Engineer: The target is the FAD assembly factor SdhE from Kangiella: MTDEQLKKLHWASRRGMLELDVVLIPYLEEEACQFDDAKSAEYATFLEQDDPDLYAWIMGYETPKPEFEGFVIAIKEFINKKIK

The starting design is a nanobody of 125 residues: EVQLVESGGGLVQPGGSLRLSCAASGVTSSFNVMGWFRQAPGKGREFVATHLRFGDYTRTNYADSVKGRFTISRDNAGNSVYLQMNSLRAEDTAVYYCLFLEVIVDGGIEMYRYWGQGTQVTVSS

Predicted structure:
Amino acid sequence: MTDEQLKKLHWASRRGMLELDVVLIPYLEEEACQFDDAKSAEYATFLEQDDPDLYAWIMGYETPKPEFEGFVIAIKEFINKKIK
Amino acid sequence: EVQLVESGGGLVQPGGSLRLSCAASGVTSSFNVMGWFRQAPGKGREFVATHLRFGDYTRTNYADSVKGRFTISRDNAGNSVYLQMNSLRAEDTAVYYCLFLEVIVDGGIEMYRYWGQGTQVTVSS
């Protein structure tokens, strides 16, 4: 992806909700920044979801929409790898 | 549970400097945020600065209004956070609250937000 596309994703990852920022920003900087154009577009759509939904999915309080399940799983795995 | 003790507030002249400290006890996680928010009279609580620790990943973040004047740092043990405030202005007058966000990863993800009781910073001639 281009530098401009990455800047847009970085801005979208910054939610103003601390609990989401601490997950989404590191995930972008270390993992999602390497996505190809197609996956970057899908990820942008994921980041357009509302904060309460993203929070509930990542925390495991609710099942994510099927189209976003892969991203939620990947984010949770990223967190587990970093903390081990 | 995490407990926070803030210090370093006070009265200072415009252009002066002040250093806030926040000591956290009960910290067991290597995934946490320490930082500072502030609240001026009649206003909501406003983000100032954060220091994220996430394994070996670290990241600092600053509100635009304080960039270049304030510096957040954390001691080597990660149990204390500091806010060095330089070139202070009247608009920096507020109660400054230490924030701790603890992230616990144990089969799932749990997040706990803790606040200090606040320390007053007053910038006045």
């Amino acid at each position: 992806m281009t530098d401009e596309q990455l800047k847009k994703l970085h801005w979208a990852s910054r939610r103003g909700m601390l609990e989401l920022d601490v997950v989404l920003i590191p995930y972008l900087e270390e993992e999602a920044c390497q996505f190809d154009d197609a996956k970057s577009a899908e990820y942008a759509t994921f980041l357009e979801q509302d904060d309460p939904d993203l929070y509930a999915w990542i925390m495991g309080y609710e099942t994510p929409k099927p189209e976003f399940e892969g991203f939620v799983i990947a984010i949770k795995e990223f967190i587990n790898k970093k903390i081990k | 549970e995490v407990q926070l003790v803030e210090s370093g507030g006070g009265l200072v002249q415009p252009g002066g400097s002040l250093r806030l400290s926040c000591a956290a006890s009960g910290v067991t996680s290597s995934f946490n945020v320490m930082g500072w928010f502030r609240q001026a009279p009649g206003k909501g609580r406003e983000f100032v600065a954060t220091h994220l620790r996430f394994g070996d990943y670290t990241r600092t973040n600053y509100a635009d209004s304080v960039k270049g004047r304030f510096t957040i740092s954390r001691d080597n043990a990660g149990n204390s956070v500091y806010l060095q405030m330089n070139s202070l202005r009247a608009e920096d007058t507020a109660v400054y609250y230490c924030l701790f966000l603890e992230v616990i990863v144990d089969g799932g993800i749990e997040m706990y937000r803790y606040w200090g009781q606040g320390t007053q910073v007053t910038v006045s001639s």

How does it sit, numbering each chain sequentially rather than by an antibody scheme?

Analyst: The structures and binding effects here, however plausible, are computed rather than measured. The binder's Phe31, Val33, Leu52, Leu99 and Leu101 cover a hydrophobic patch at target Leu18 and Val22. Binder Phe31, Phe54 and Val105 meet target Ile79 and Ile83, while binder Ile109 and Met111 rest on target Met59. Salt bridges join binder Asp56, Arg59 and Arg113 to target Lys82, Glu29 and Glu19, respectively. This design is our first running best.

Engineer: Is the L52I mutant a stronger binder than the running best?

Analyst: No, it is predicted to be equivalent, so leucine stays. Either isomer at this CDR2 position lies against target Val22, suggesting that the contact tolerates a shift in branching.

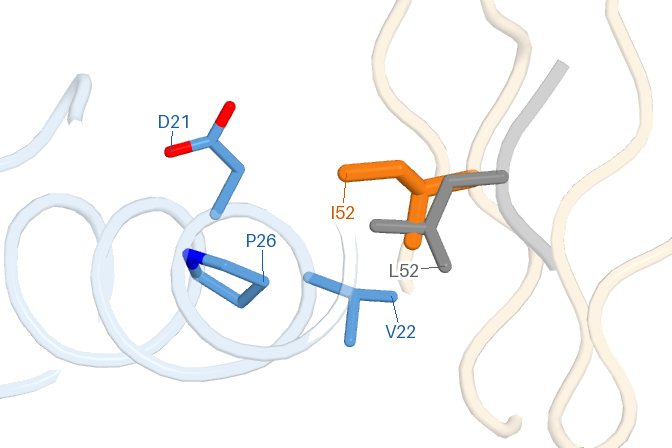
L52I beside target Asp21, Val22 and Pro26, with the old side chain gray, the new one orange and target residues blue. Throughout, dashed lines are the polar contacts of just the one model drawn; the description keeps to bonds found in a majority of the models.

Engineer: Would swapping the running best for D56I+Y57F+L101V improve our hit?

Analyst: No, it is a predicted setback, with no reliable placement on the target. In CDR2, the edits remove the charge that pairs with target Lys82 and the hydroxyl that can bond to target Glu29. In CDR3, they shorten a leucine touching target Leu18, Glu19 and Val22. This mutant alone cannot separate those effects.

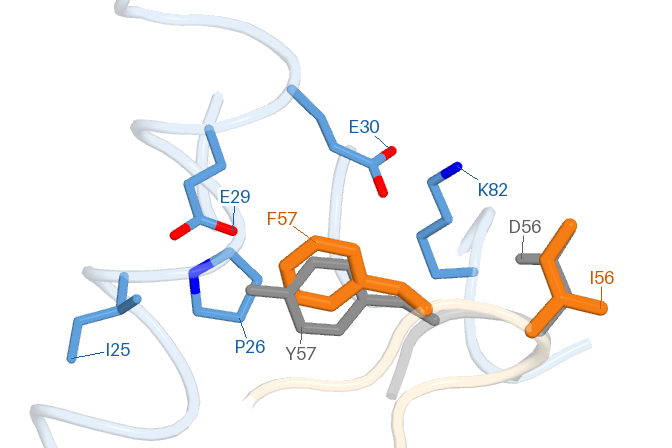
Y57F and D56I with target Pro26, Glu29, Glu30 and Lys82.

Engineer: Which way does G55W shift affinity?

Analyst: Downward; affinity is expected to drop. Gly55 in CDR2 only grazes target Lys82 and Ile83, and the mutant has no dependable bound structure. Tryptophan may be too bulky here, or the loop may need glycine's backbone freedom.

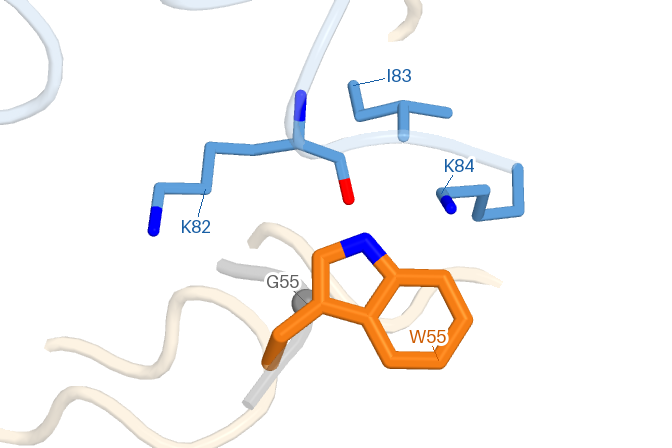
G55W with target Lys82, Ile83 and Lys84.

Engineer: Does S30D+G55T+I109A disrupt association with the target?

Analyst: Yes, modelled association is disrupted, and the new contacts are uncertain. Ser30 in CDR1 and Gly55 in CDR2 sit at the fringe near target Ile83, whereas Ile109 in CDR3 covers target Met59 and Ile79. Lost hydrophobic contact, an added charge or a stiffer loop could each contribute.

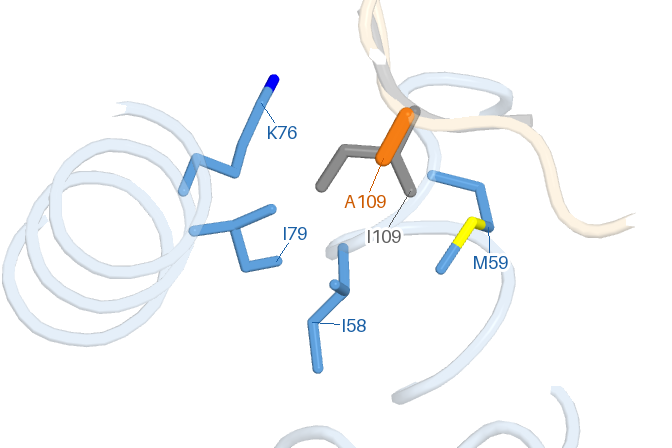
I109A with target Ile58, Met59, Lys76 and Ile79.

Engineer: Does L101V alone make a stronger binder?

Analyst: No, it is predicted to be weaker, with no clear binding position. Binder Leu101 spans target Leu18, Glu19 and Val22, and valine probably lacks the reach. This edit could be enough to explain the earlier setback that includes it, though that does not clear its two companions.

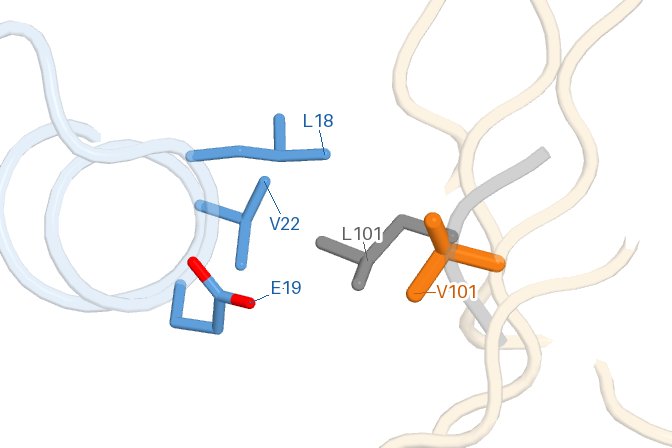
L101V with target Leu18, Glu19 and Val22.

Engineer: Would moving to Y112F improve our hit?

Analyst: No, it is computed to be a lateral change, so tyrosine stays. Neither ring at this CDR3 position keeps contact with the target, which probably explains why the hydroxyl matters little.

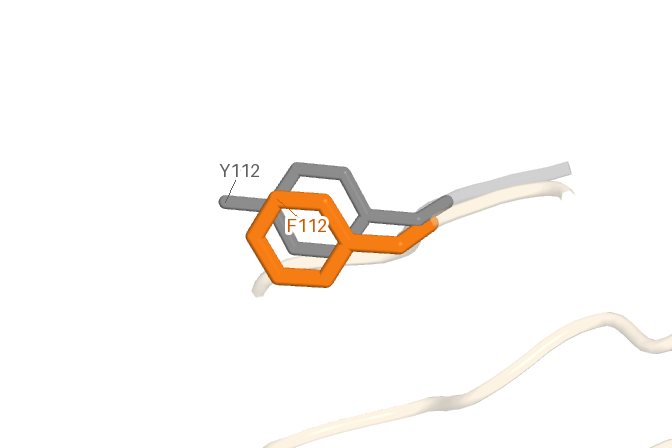
Y112F, with no target residue near enough to draw.

Engineer: In which direction does L99W move affinity?

Analyst: Downward, by prediction. Leu99 in CDR3 rests against target Leu18, but with tryptophan the binder cannot be placed reliably. The double ring is plausibly too large for a spot where two leucines meet.

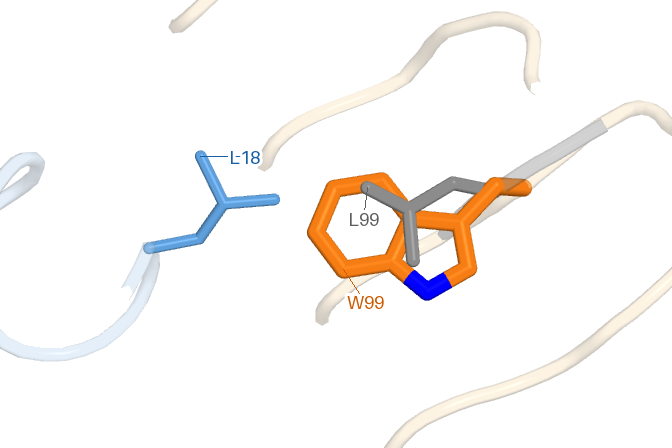
L99W with target Leu18.

Engineer: Does F54S+L101F+I109P disrupt association?

Analyst: Yes, disruption is predicted, and no trustworthy arrangement emerges. Serine removes a CDR2 ring that touches target Pro26, Phe78, Ile79, Lys82 and Ile83. In CDR3, phenylalanine adds bulk beside target Leu18, and proline constrains the backbone near target Met59. No single edit can take the blame.

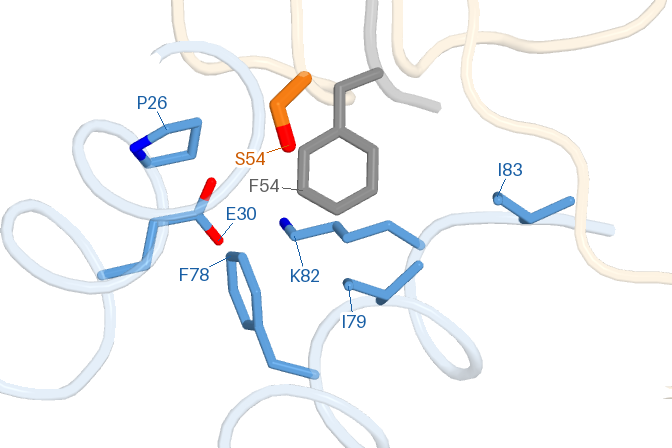
F54S with target Pro26, Phe78, Ile79, Lys82 and Ile83.

Engineer: Is L101Y stronger than the running best?

Analyst: No, it is expected to be weaker, and its contacts are unresolved. Since both the smaller valine and the larger tyrosine fare worse, the surface at target Leu18, Glu19 and Val22 seems to suit leucine's size and shape.

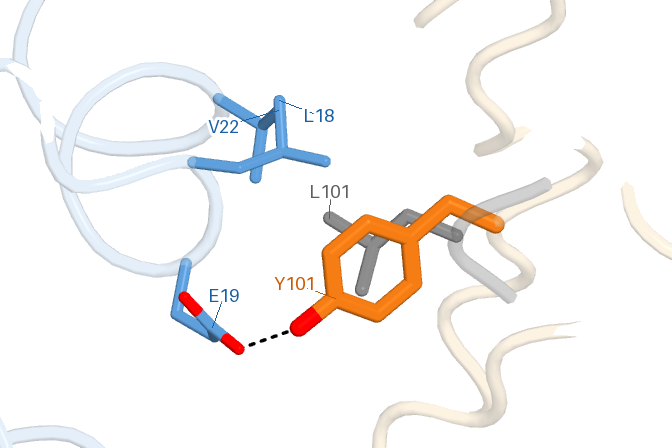
L101Y with target Leu18, Glu19 and Val22.

Engineer: Would adopting S30W improve our hit?

Analyst: No, the prediction is a setback, without a settled binding geometry. Binder Ser30 only brushes target Ile83, so lost contacts do not explain it. A large ring may crowd this edge of CDR1.

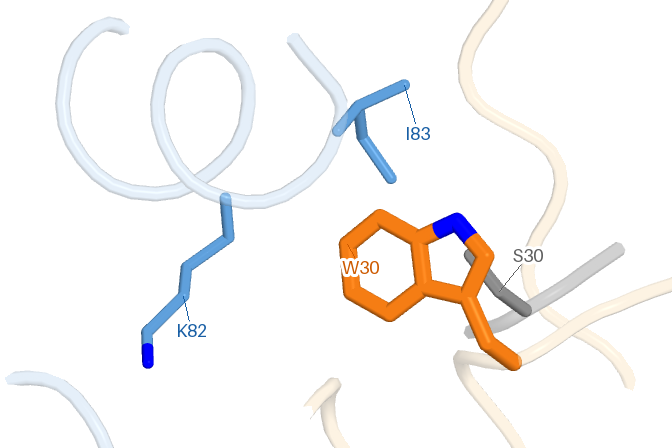
S30W with target Lys82 and Ile83.

Engineer: Which way does R113H shift affinity?

Analyst: Neither way; predicted affinity is about unchanged, and arginine stays. Its salt bridge from CDR3 to target Glu19 gives way to a hydrogen bond and packing with the same residue. These may compensate, even though other CDR3 contacts with target Leu18, Glu19 and Ile79 slip away.

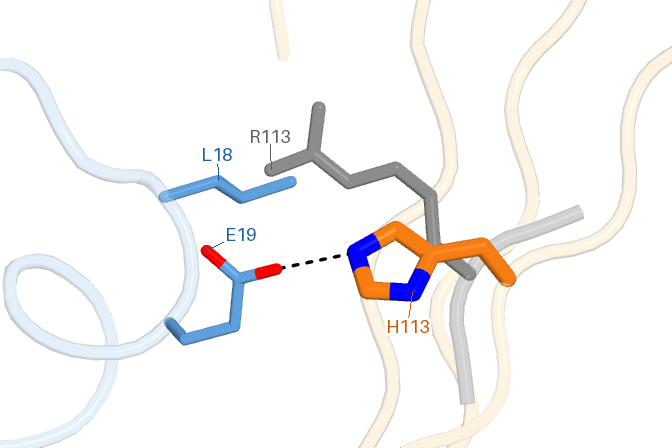
R113H with target Leu18 and Glu19.

Engineer: Does L52P disrupt association?

Analyst: No, modelled association is essentially unaffected. Yet proline gives up leucine's contact with target Val22, some neighboring packing goes, and binder Asp56 approaches the like-charged target Glu30. The contacts do not explain this tolerance. The starting design remains the running best.

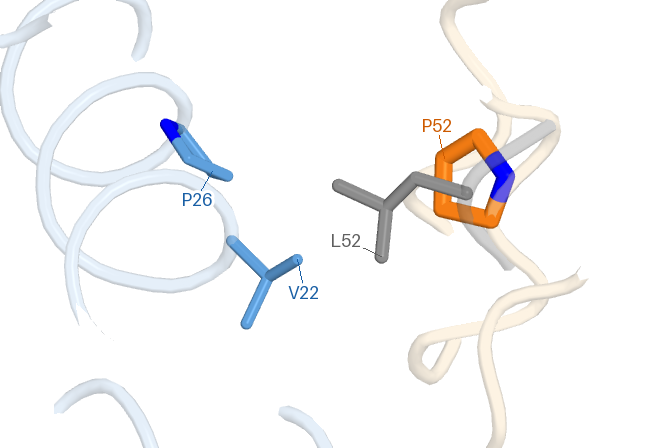
L52P with target Val22 and Pro26.

Engineer: Is F31A a stronger binder than the running best?

Analyst: Yes, it is predicted to be stronger and becomes the running best. Phe31 in CDR1 touches target Val22, Ile79 and Ile83, while alanine keeps only Ile83. Elsewhere, binder Phe37, Tyr57 and Val103 gain contact with target Leu18, Ile25 and Val22, respectively. Removing the ring may let the binder settle differently, outweighing losses that include the hydrogen bond from binder Tyr57 to target Glu29.

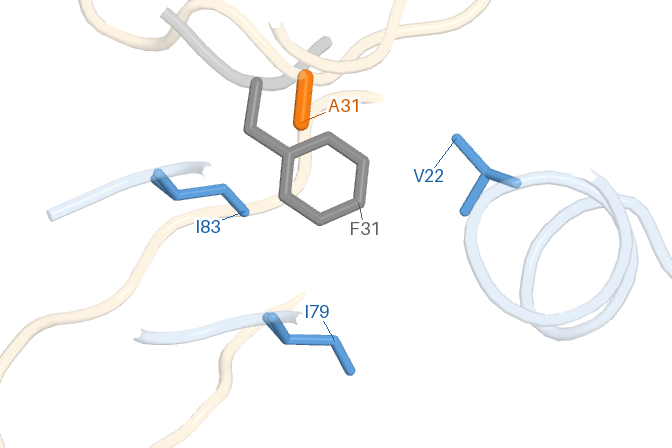
F31A with target Val22, Ile79 and Ile83.

Engineer: Would adding R59S improve our hit?

Analyst: Yes, a large improvement is predicted, and it is carried forward. In the F31A design, Arg59 of CDR2 pairs with target Glu29 but also lies near the positive target Arg14. Serine makes no lasting contact, and binder framework residue Asn61 now meets that arginine. Relief of repulsion or crowding is probably worth more than the salt bridge.

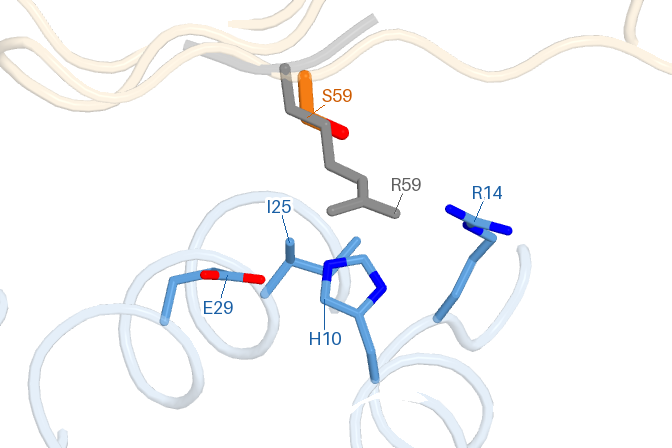
R59S with target His10, Arg14, Ile25 and Glu29.

Engineer: In which direction does V33R+L52M+R113N move affinity?

Analyst: Sharply downward in the prediction, with no credible bound arrangement. Binder Val33 and Leu52 both lie on target Val22, and binder Arg113 pairs with target Glu19. Putting a long, charged CDR1 side chain on a hydrophobic patch is a plausible cause, but the methionine and the lost salt bridge may also matter.

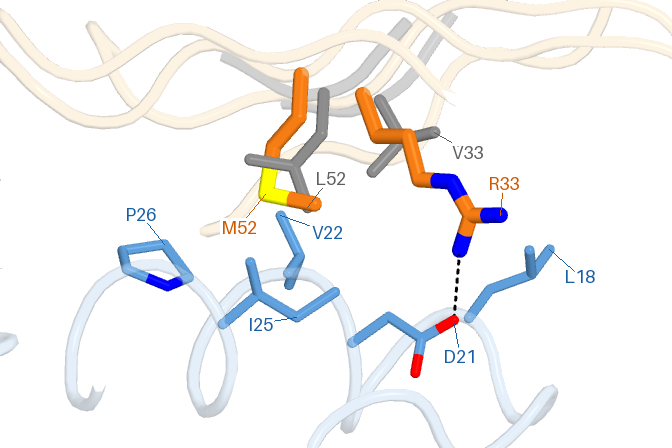
L52M and V33R with target Leu18, Asp21 and Val22.

Engineer: Does L52I disrupt association now that F31A+R59S is in place?

Analyst: No, association is computed to be about the same, so the running best stands. Isoleucine keeps the contact with target Val22 and adds target Asp21, with no evident benefit.

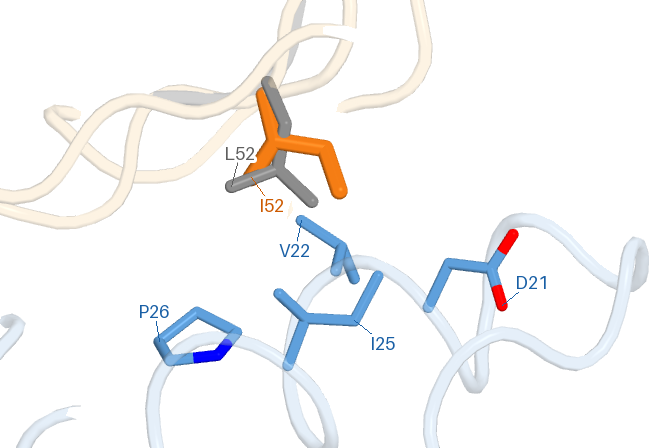
L52I with target Asp21, Val22, Ile25 and Pro26.

Engineer: Is T50V+L101A+V105A stronger than the running best?

Analyst: No, it is predicted to be far weaker. In CDR2, Val50 meets target Leu18 as threonine does, and in CDR3, Ala105 keeps target Ile83 and adds Asn80. Binder Ala101, however, hardly reaches target Leu18, Glu19 and Val22. That loss is the likeliest cause given the other edits there, though it is not isolated, and contacts with target Ile79 and Met59 also go.

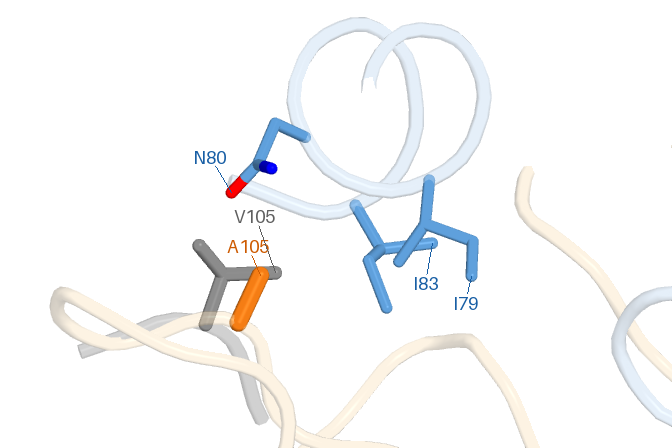
V105A with target Ile79, Asn80 and Ile83.

Engineer: Would swapping to S29G+L52I+F54V improve our hit?

Analyst: Yes, it is a predicted improvement and the new running best. Gly29 in CDR1 drops a glancing contact with target Ile83, and binder Ile52 touches target Asp21 as well as Val22. Binder Val54 keeps target Pro26 and Lys82 but releases Val23, Phe78, Ile79 and Ile83.

Meanwhile, binder Asp56 regains its salt bridge to target Lys82, despite nearing target Glu30, and binder Tyr57 again hydrogen-bonds to target Glu29. A smaller side chain may let CDR2 make these polar contacts. Because L52I alone is neutral, the gain probably needs at least one of the other edits.

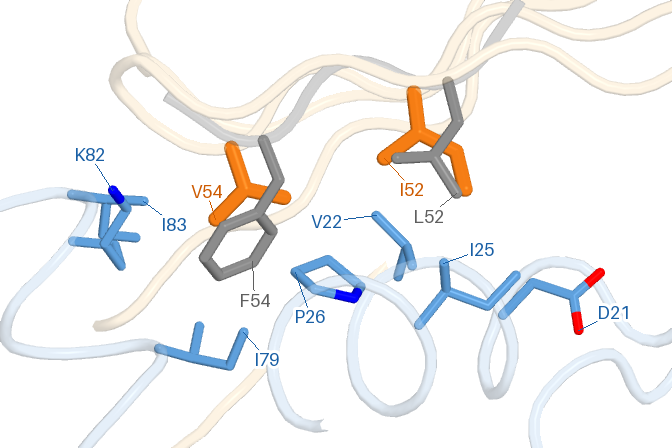
F54V and L52I with target Asp21, Val22, Pro26 and Lys82.

Engineer: Which way does Y57M shift affinity?

Analyst: Downward; affinity is expected to fall, so tyrosine stays. Methionine at this CDR2 position still touches target Pro26 and Glu29, but loses the hydrogen bond to Glu29 and the contact with Glu30. Binder Asp56 also loses its bridge to target Lys82, while escaping the like charge of Glu30. The ring and hydroxyl may help hold the loop in place.

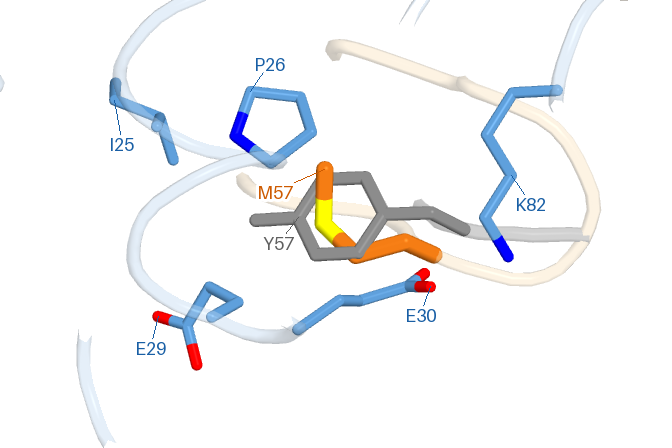
Y57M with target Pro26, Glu29, Glu30 and Lys82.

Engineer: Which design is best overall?

Analyst: It carries S29G+F31A+L52I+F54V+R59S, has a confidently modelled interface and is predicted to bind far better than the start: EVQLVESGGGLVQPGGSLRLSCAASGVTGSANVMGWFRQAPGKGREFVATHIRVGDYTSTNYADSVKGRFTISRDNAGNSVYLQMNSLRAEDTAVYYCLFLEVIVDGGIEMYRYWGQGTQVTVSS

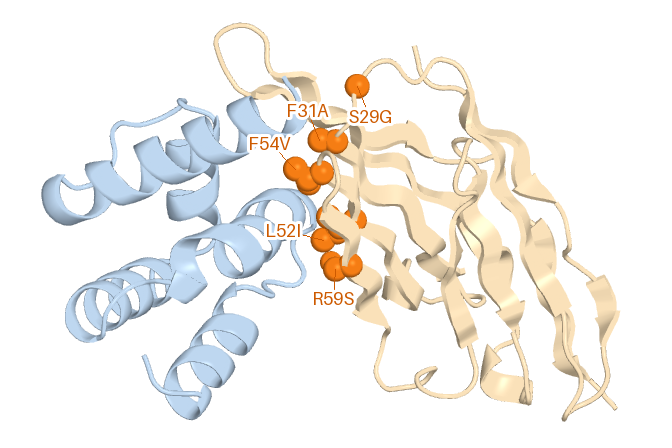
The final complex, with the target pale blue, the binder pale orange and side chains that differ from the start as orange spheres.

Engineer: What does this target want from a binder?

Analyst: The predictions favor a closely fitted, mostly hydrophobic cover over target Leu18 and Val22. Binder Leu101 and Leu99 appear central, supported by Val33, Phe37, Thr50, Ile52 and Val103. Binder Val105 extends the cover to target Ile83, and binder Ile109 and Met111 carry it to target Met59.

Around that core, they favor binder Tyr57 against target Glu29 and Glu30. The best design also pairs binder Asp56 with target Lys82 and binder Arg113 with target Glu19, although histidine serves about as well at 113 in the starting design. Small residues are favored at binder positions 31 and 59, as is valine at 54 alongside Gly29 and Ile52.

They argue against shrinking or enlarging binder Leu101, placing tryptophan at binder positions 30, 55 or 99, and keeping an arginine near target Arg14. Fit appears to matter more than the amount of contact any one side chain makes.